The target was methylaspartate mutase from Marinobacter, possibly a single domain of it: MKKTCSKTVILGVAESDAHVVANKLIEARLEASGYEVVNLGACTPLSEFGQAYENHPESVAILIGTLNGHALQDLSDLLWMKQKFAVNCPVIVGGKLGLSPGKAQRVGQTLLNRGVDALINDIEDVLSYIQQGQYGLAKTG

The starting binder was an antibody Fv: VH: QVQLQQPGSELVRPGASVKLSCKASGYYFKYRLMHWVKQRPGQGLEWIGNIYPYDGYSNYNEKFKRKATLTVDTSSNTAYMELSSLTSEDSAVYFCTVLAHDYWGQGTSVTVSS VL: DVVMTQTPLSLPVSLGDQASISCRSSQSLEDEGGNIYLHWYLQKPGQSPKLLIYKVSNRASGVPDRFSGSGSGTDFTLKISRVEAEDLGVYFCSQSLDAPYTFGGGTKLEIK

In silico complex, binder last:
Amino acid sequence: MKKTCSKTVILGVAESDAHVVANKLIEARLEASGYEVVNLGACTPLSEFGQAYENHPESVAILIGTLNGHALQDLSDLLWMKQKFAVNCPVIVGGKLGLSPGKAQRVGQTLLNRGVDALINDIEDVLSYIQQGQYGLAKTG
Amino acid sequence: QVQLQQPGSELVRPGASVKLSCKASGYYFKYRLMHWVKQRPGQGLEWIGNIYPYDGYSNYNEKFKRKATLTVDTSSNTAYMELSSLTSEDSAVYFCTVLAHDYWGQGTSVTVSS
Amino acid sequence: DVVMTQTPLSLPVSLGDQASISCRSSQSLEDEGGNIYLHWYLQKPGQSPKLLIYKVSNRASGVPDRFSGSGSGTDFTLKISRVEAEDLGVYFCSQSLDAPYTFGGGTKLEIK
Repeated sequence: MKKTCSKTVILGVAESDAHVVANKLIEARLEASGYEVVNLGACTPLSEFGQAYENHPESVAILIGTLNGHALQDLSDLLWMKQKFAVNCPVIVGGKLGLSPGKAQRVGQTLLNRGVDALINDIEDVLSYIQQGQYGLAKTG
Repeated sequence: QVQLQQPGSELVRPGASVKLSCKASGYYFKYRLMHWVKQRPGQGLEWIGNIYPYDGYSNYNEKFKRKATLTVDTSSNTAYMELSSLTSEDSAVYFCTVLAHDYWGQGTSVTVSS
Repeated sequence: DVVMTQTPLSLPVSLGDQASISCRSSQSLEDEGGNIYLHWYLQKPGQSPKLLIYKVSNRASGVPDRFSGSGSGTDFTLKISRVEAEDLGVYFCSQSLDAPYTFGGGTKLEIK
């Protein structure tokens, strides 16, 4: 046990989204579980998530919250960002993806095809996901 | 390592229903969309719909919305598709697939015959 | 719904020939980030489809470089520079920009 696993998680809220309360609660829960959190706050563009990963390549996940219904627009460049910054950890998206359950499901489906590794709304399920590791990148879009 | 296991064939009568299974292993079943695709003999592929096992929400091609019902059992990593009110038009091979990762079952051949 | 139109429906070839398959979509397959969600699959007899090319021109893992994809707008092409026996089967283009996801009608590559 000479080296420990990375415990860093990158956390932020999507570029067009200013919601901060859930972001702070998620940060606190991650810290209580022993993670170091690089919290980028609200209104975070994908390039800043990528830059944060470049500065913290040990990171075990990137968590992106979205509550304002603009996830498709805010995350449209996700596959390009993952390639540009050599992102090897899972990208997990959570929050409110649309105004109705049907729209939210269709948006979620699109995001999963465009490089989101998991859609998870419950922080306890996020923690379980991270502990079990990641499965490969999407091959199609 | 990844497997999507489907039964090989089902013989059913017109008007009946059938529930097709797709048992997954070797990947994170709960967090990947499971899709279903129909192929009639010598014909192309039709997307039926998908389901996200984490929350159980399904999205359907409108053509199949009254024909197919998608469910999952996350405790057994199994996806299901129930086809109702079967007619000869439903005779086809039905694949389960995780399209984003190119995982495919071998398909179940459904034959609707009186 | 996005309609995918493939031509030809049947493509007889001799081994070693170049083959070219066309796919046209009824609307743009480009998202806001510039990604184009046009894919190519090969289905060999008795098997499930297998991904060959994703997002127009990217070869899937293990796909030989004699396969290439190109295109823009609504017009896309799959080329096989020298057909081998293992390349025979039915080729499908597909789009995954918007549900319902749709496939072309298929092109059967066969020995003449």

The site centered on the target's Gln105–Arg114 helical stretch and the Ala118–Ile120 strand. Heavy CDR-H1 and CDR-H2 covered the strand and its neighbors, CDR-H3 met the target's C-terminal tail, and light CDR-L1 faced Arg114. Binder residues are marked heavy or light, numbered sequentially along each chain; all others are the target's.

Every structure and outcome here was computed, and none was measured. Each mutant was compared with the template, meaning the best design so far.

## Mutant 1

Heavy Leu99→Asn with light Ser96→Ala was superior by the score and became the template. In CDR-H3, the leucine had only grazed Thr140, whereas the asparagine packed against Leu137 and hydrogen-bonded to the Ala138 backbone. Heavy Ala100 and His101 lost their bonds to the tail, and light position 96 stayed marginal. The new amide may have helped, but neither edit was tested alone.

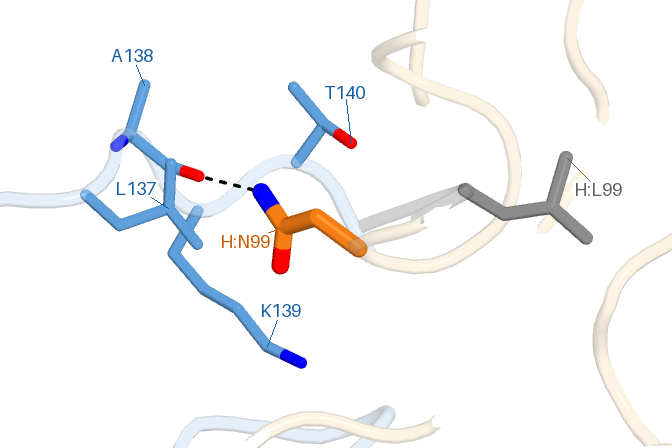
Heavy Leu99→Asn near target Leu137 to Thr140, with the old binder laid onto the new pose (old side chain gray, new orange, target blue). Only one of the repeated predictions is pictured each time, with dashes for its possible hydrogen bonds; the text follows the consensus of the predictions, so the two can differ.

## Mutant 2

Heavy Tyr27→Arg and Tyr31→Phe, plus light Tyr37→Arg and Tyr101→Phe, were predicted to be harmless overall, leaving the template unchanged. Heavy Phe31 kept the packing on Ala118, Ile120 and Tyr129, suggesting that the ring mattered more than the hydroxyl. In a shifted pose, light Arg37 bonded to the Ser76 backbone but sat near the like charge of Arg114. Light Phe101 traded a hydrogen bond with Asn113 for packing, and heavy Arg27 lost the contact with Leu137.

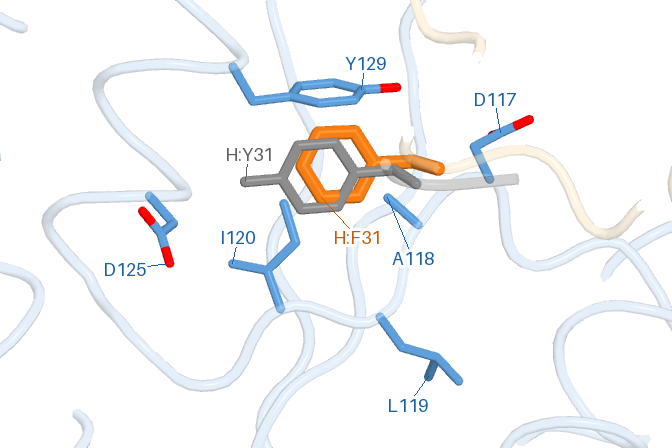
Heavy Tyr31→Phe beside target Ala118, Ile120 and Tyr129.

## Mutant 3

Heavy Tyr52→Arg with heavy Tyr103→His was expected to reduce affinity sharply. No reliable pose emerged. Heavy Tyr52 in CDR-H2 had covered Leu112 and Leu119 and bonded to the Leu119 backbone, while heavy Tyr103 only brushed the tail, making position 52 the likelier cause.

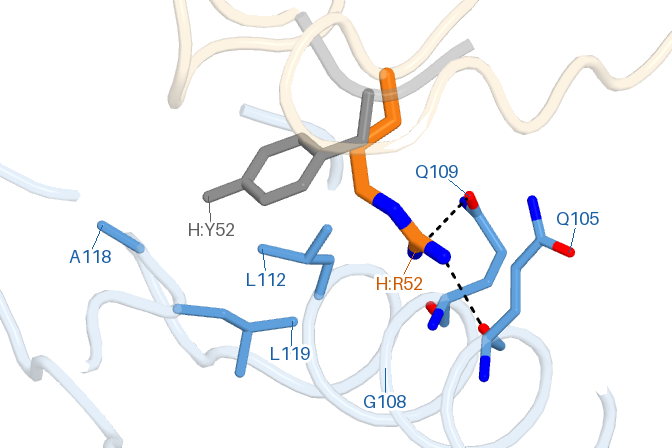
Heavy Tyr52→Arg with target Gln109, Leu112 and Leu119.

## Mutant 4

Pairing heavy Tyr52→Ser with heavy Tyr103→Leu was far inferior by the score. Again the complex could not be placed with confidence. Serine retains a hydroxyl, but is probably too short to cover the two target leucines or reach the strand as tyrosine did.

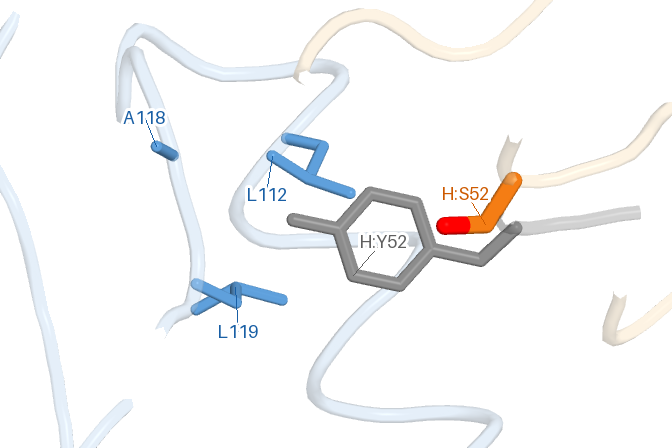
Heavy Tyr52→Ser facing target Leu112, Ala118 and Leu119.

## Mutant 5

Light Tyr37→Trp was expected to enhance affinity, and it was carried forward. This CDR-L1 tyrosine had packed on Arg114; tryptophan kept that contact and added Leu79. The backbone of light Leu97 also gained a hydrogen bond to Arg114. The larger ring plausibly bridged the two helices, offering a flat face to the arginine and nonpolar surface to the leucine.

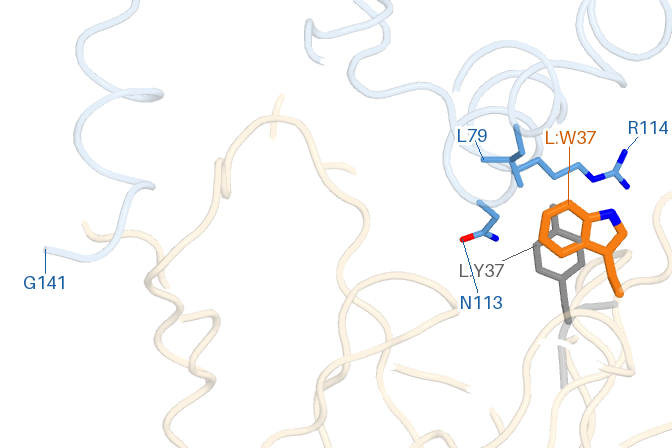
Light Tyr37→Trp with target Leu79, Asn113 and Arg114.

## Mutant 6

Light Lys55→Pro and light Tyr101→Leu together were predicted to be very harmful. The lysine's packing on Leu79 and the tyrosine's hydrogen bond to Asn113 both disappeared. The pose moved, and light Asp98 lost its salt bridge to Arg114. Leucine has no polar group for Asn113, and proline may have strained CDR-L2, so either could have been responsible.

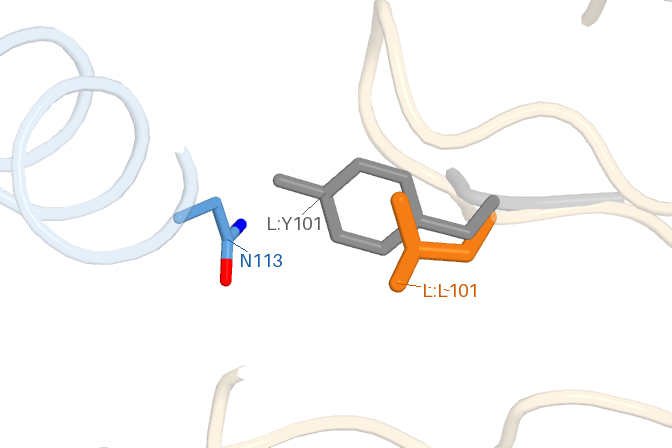
Light Tyr101→Leu near target Asn113.

## Mutant 7

Heavy Asp102→Gln scored about level with the template and was not kept. The aspartate had no stable contact, while glutamine reached the backbone of the terminal Gly141. Heavy Ala100 and light Tyr101 gained packing on Asn113, and heavy Tyr28 left Gln134. A bond to a probably mobile chain end may be worth little.

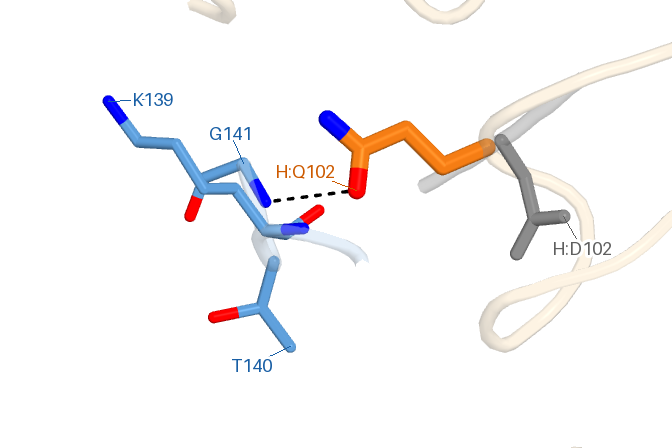
Heavy Asp102→Gln beside target Lys139, Thr140 and Gly141.

## Mutant 8

On its own, heavy Tyr52→Arg was far inferior by the score. Arginine hardly reached Leu112 and Leu119, and the bond to the strand backbone was gone. As the pose shifted, heavy Tyr54 also lost Ile120 and Asp125, which new contacts elsewhere did not offset. A flexible, charged side chain apparently made a poor cover for this nonpolar patch.

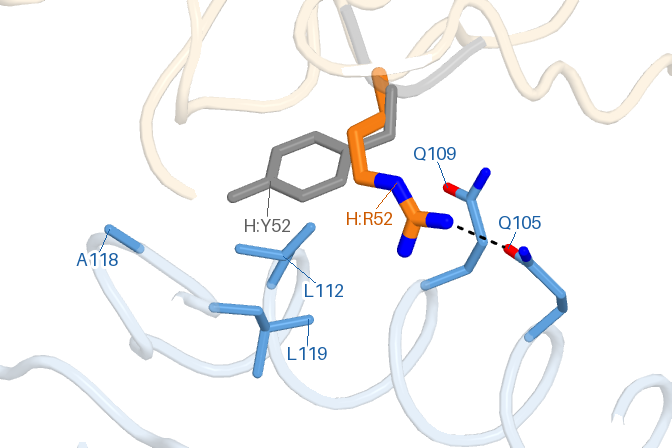
Heavy Tyr52→Arg with target Leu112, Ala118 and Leu119.

## Mutant 9

Heavy Gly26→Pro plus light Glu32→Thr was expected to reduce affinity. The glutamate had packed on Gln73 and formed a salt bridge with Arg114; the short, neutral threonine only skimmed Gln73. Light Tyr101 also lost its bond to Asn113. Losing the charge pair seemed a reasonable explanation, though heavy Pro26, itself out of contact, could have altered CDR-H1.

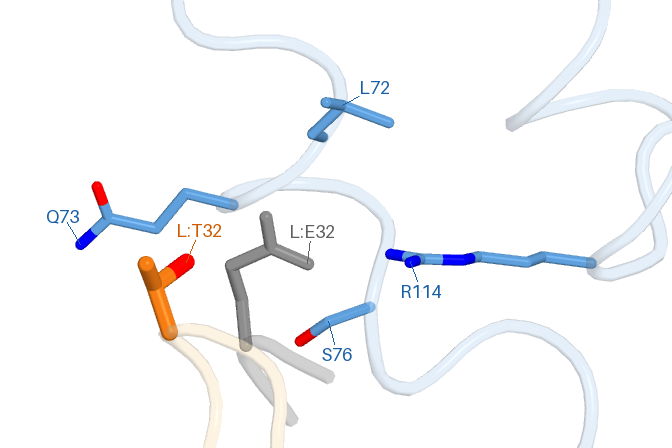
Light Glu32→Thr near target Gln73, Ser76 and Arg114.

## Mutant 10

Heavy Tyr28→Arg was predicted to be harmless, with no gain to carry forward. In place of the tyrosine's contact with Gln134, arginine packed on Tyr129, Gln132 and Tyr135, and bonded to Gln132 and the Tyr129 backbone. The richer contacts did not explain the tie, although polar bonds at an exposed edge often just replace bonds to water.

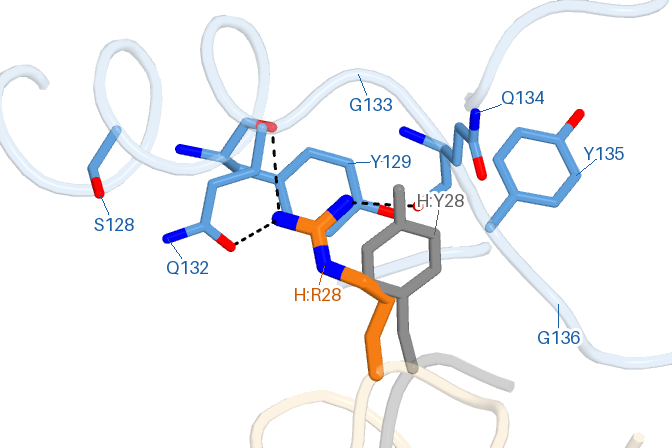
Heavy Tyr28→Arg among target Tyr129, Gln132, Gln134 and Tyr135.

## Mutant 11

Heavy Arg32→Tyr, Tyr52→Phe and Tyr54→Met, with light Gly33→Tyr, were predicted to be strongly harmful. There was no dependable pose to inspect. The edits removed both CDR-H2 hydroxyls, which had likely supplied the bonds to Leu119 and Asp125. They also removed a positive charge near Asp117 and added bulk beside Ser76, so no single cause could be assigned.

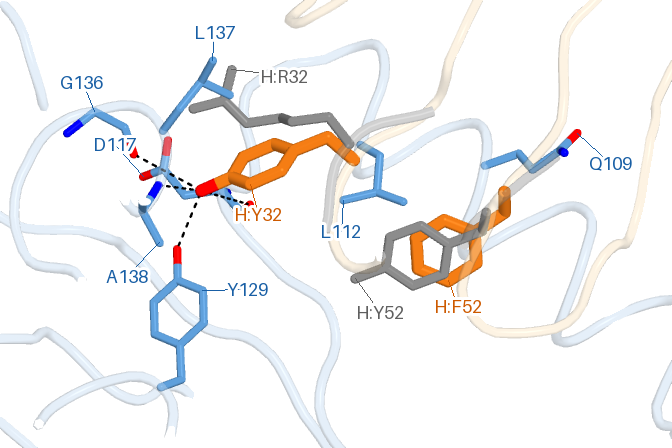
Heavy Arg32→Tyr and Tyr52→Phe with target Leu112, Asp117 and Tyr129.

## Mutant 12

Combining heavy Tyr31→Phe, Tyr54→Lys and Tyr57→Leu with light Glu32→Trp gave a design far inferior by the score. Its pose was too uncertain to read. Heavy Phe31 had been tolerated in mutant 2, so suspicion fell on the others, especially the loss of the heavy Tyr54 ring over Ile120 and of the light Glu32 charge beside Arg114.

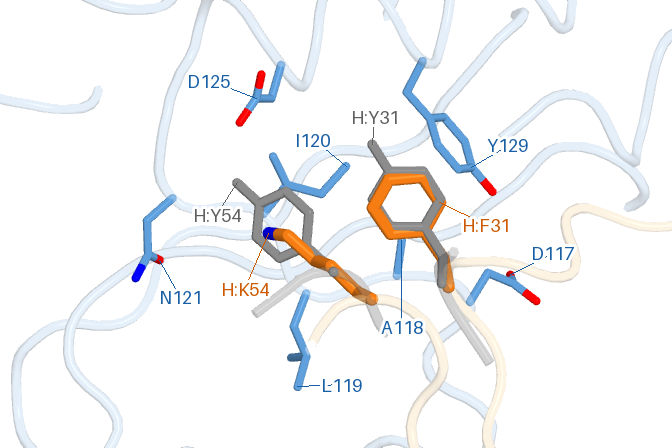
Heavy Tyr31→Phe and Tyr54→Lys near target Ile120, Asp125 and Tyr129.

## Mutant 13

With heavy Tyr57→Val, expected affinity was about unchanged, and the template stayed. Valine still packed on Gln105. The backbone bond to Gln109 went, as did the salt bridge from light Asp98 to Arg114, while the heavy Ser58 backbone picked up Gln105. This CDR-H2 position evidently did not require an aromatic ring.

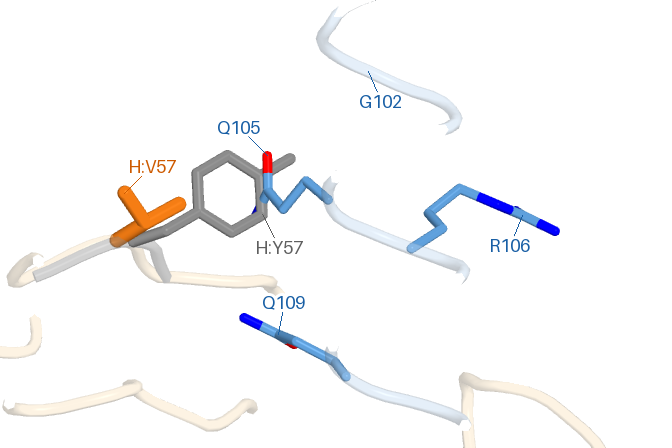
Heavy Tyr57→Val against target Gln105 and Gln109.

## Mutant 14

Heavy Gly26→Leu, Tyr27→Ser and Leu33→Ile, together with light Tyr101→Thr, were expected to reduce affinity greatly. Heavy Ile33 still packed on Gln109 and Leu112, and heavy positions 26 and 27 remained out of contact. Light Thr101 lost Asn113, however, and the shifted pose pulled heavy Tyr52 off Leu119 and heavy Tyr54 off Ile120. A reshaped CDR-H1, the missing light-chain ring, or both could have done this.

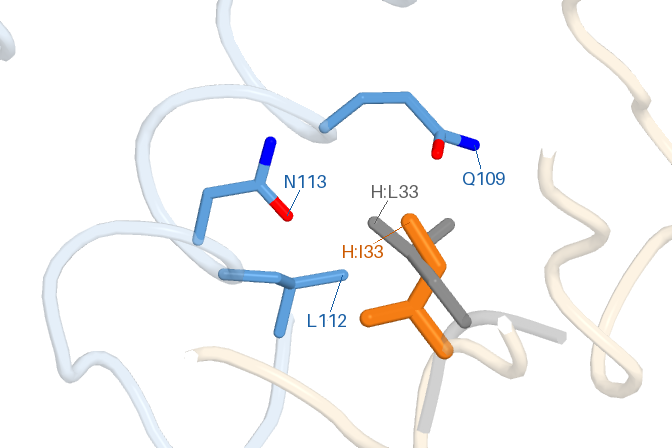
Heavy Leu33→Ile with target Gln109, Leu112 and Asn113.

## Mutant 15

The prediction for heavy Tyr28→Val with light Asp31→Asn, Leu97→Phe and Asp98→Pro was severe harm. No trustworthy pose resulted. All three light residues had engaged Arg114, the aspartates through salt bridges and the leucine through its backbone. Removing two of that arginine's acidic partners probably mattered more than shortening heavy Tyr28 at the edge.

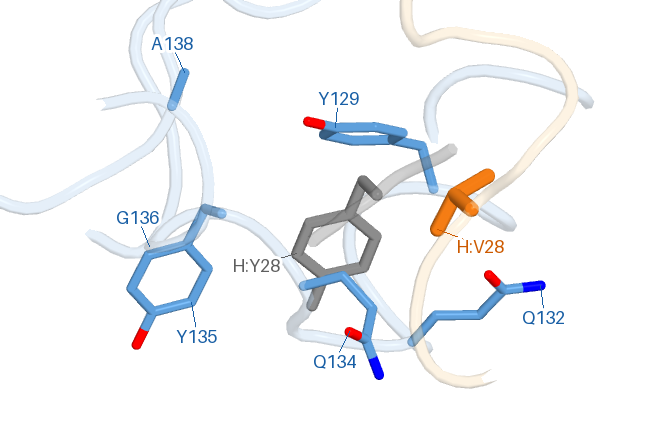
Heavy Tyr28→Val near target Tyr129, Gln132 and Gln134.

## Mutant 16

Heavy Tyr57→Phe, Ser58→Thr, His101→Met and Asp102→Gln were jointly predicted to be helpful, and all four entered the template. Heavy Phe57 preserved the Gln105 packing and backbone bond to Gln109, heavy Thr58 just reached Gln109, and neither CDR-H3 edit made a lasting contact. Packing appeared elsewhere: heavy Arg32 on Asp117, heavy Ala100 on Asn113 and light Glu32 on Leu72. The benefit may have been indirect, and no one edit could be credited.

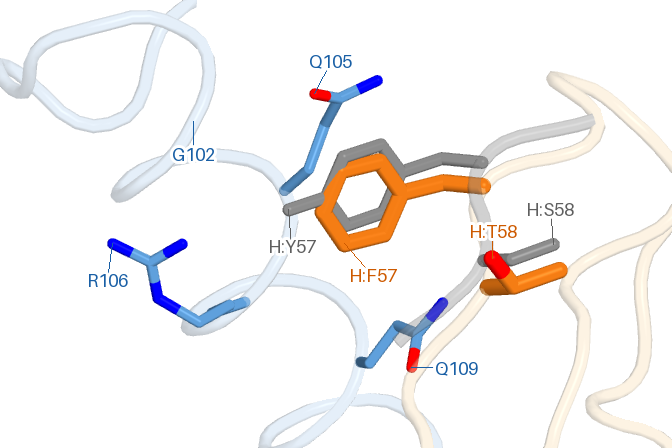
Heavy Tyr57→Phe and Ser58→Thr beside target Gln105, Arg106 and Gln109.

## Mutant 17

Light Gly33→Asp was much inferior by the score. Glycine had sat lightly against Ser76 and Asp77, and aspartate added packing and a hydrogen bond with Ser76. But light Glu32 lost Leu72 and its salt bridge to Arg114, and heavy Phe57 lost its bond to Gln109. The loop may have needed glycine's small size or flexibility, and another acid near Asp77 may have been unwelcome.

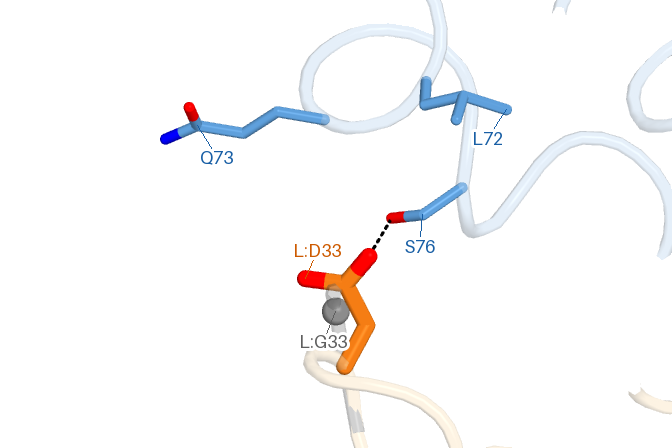
Light Gly33→Asp with target Leu72, Gln73 and Ser76.

## The resulting design and its site

Mutant 16 was best overall, far superior to the start by the score and with a confidently predicted interface. It carried heavy Leu99→Asn, Tyr57→Phe, Ser58→Thr, His101→Met and Asp102→Gln, plus light Tyr37→Trp and Ser96→Ala.

Its sequences were: VH: QVQLQQPGSELVRPGASVKLSCKASGYYFKYRLMHWVKQRPGQGLEWIGNIYPYDGFTNYNEKFKRKATLTVDTSSNTAYMELSSLTSEDSAVYFCTVNAMQYWGQGTSVTVSS VL: DVVMTQTPLSLPVSLGDQASISCRSSQSLEDEGGNIWLHWYLQKPGQSPKLLIYKVSNRASGVPDRFSGSGSGTDFTLKISRVEAEDLGVYFCSQALDAPYTFGGGTKLEIK

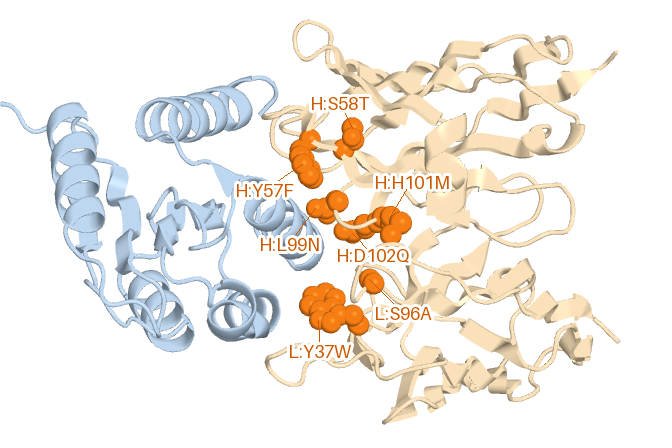
The whole final complex, with the target pale blue, the binder pale orange and side chains that differ from the start as orange spheres.

The predictions favored aromatic cover along the target's strand: tyrosine at heavy 52 for Leu112 and Leu119, tyrosine at heavy 54 for Ile120 and Asp125, and tyrosine or phenylalanine at heavy 31. Support was most direct at heavy 52, since the other two changed only in combinations.

Around Arg114, they favored acids at light 31, 32 and 98, with tryptophan at light 37 reaching across to Leu79. A ring at light 101 appeared to suit Asn113, though this too was never isolated. Heavy 28, 57 and 102 tolerated quite different side chains.

The changes to avoid, by these predictions, were replacing heavy Tyr52, stripping several acids from around Arg114, and crowding light Gly33. An added hydrogen bond was no guarantee of better predicted affinity, particularly when the existing contacts paid for it.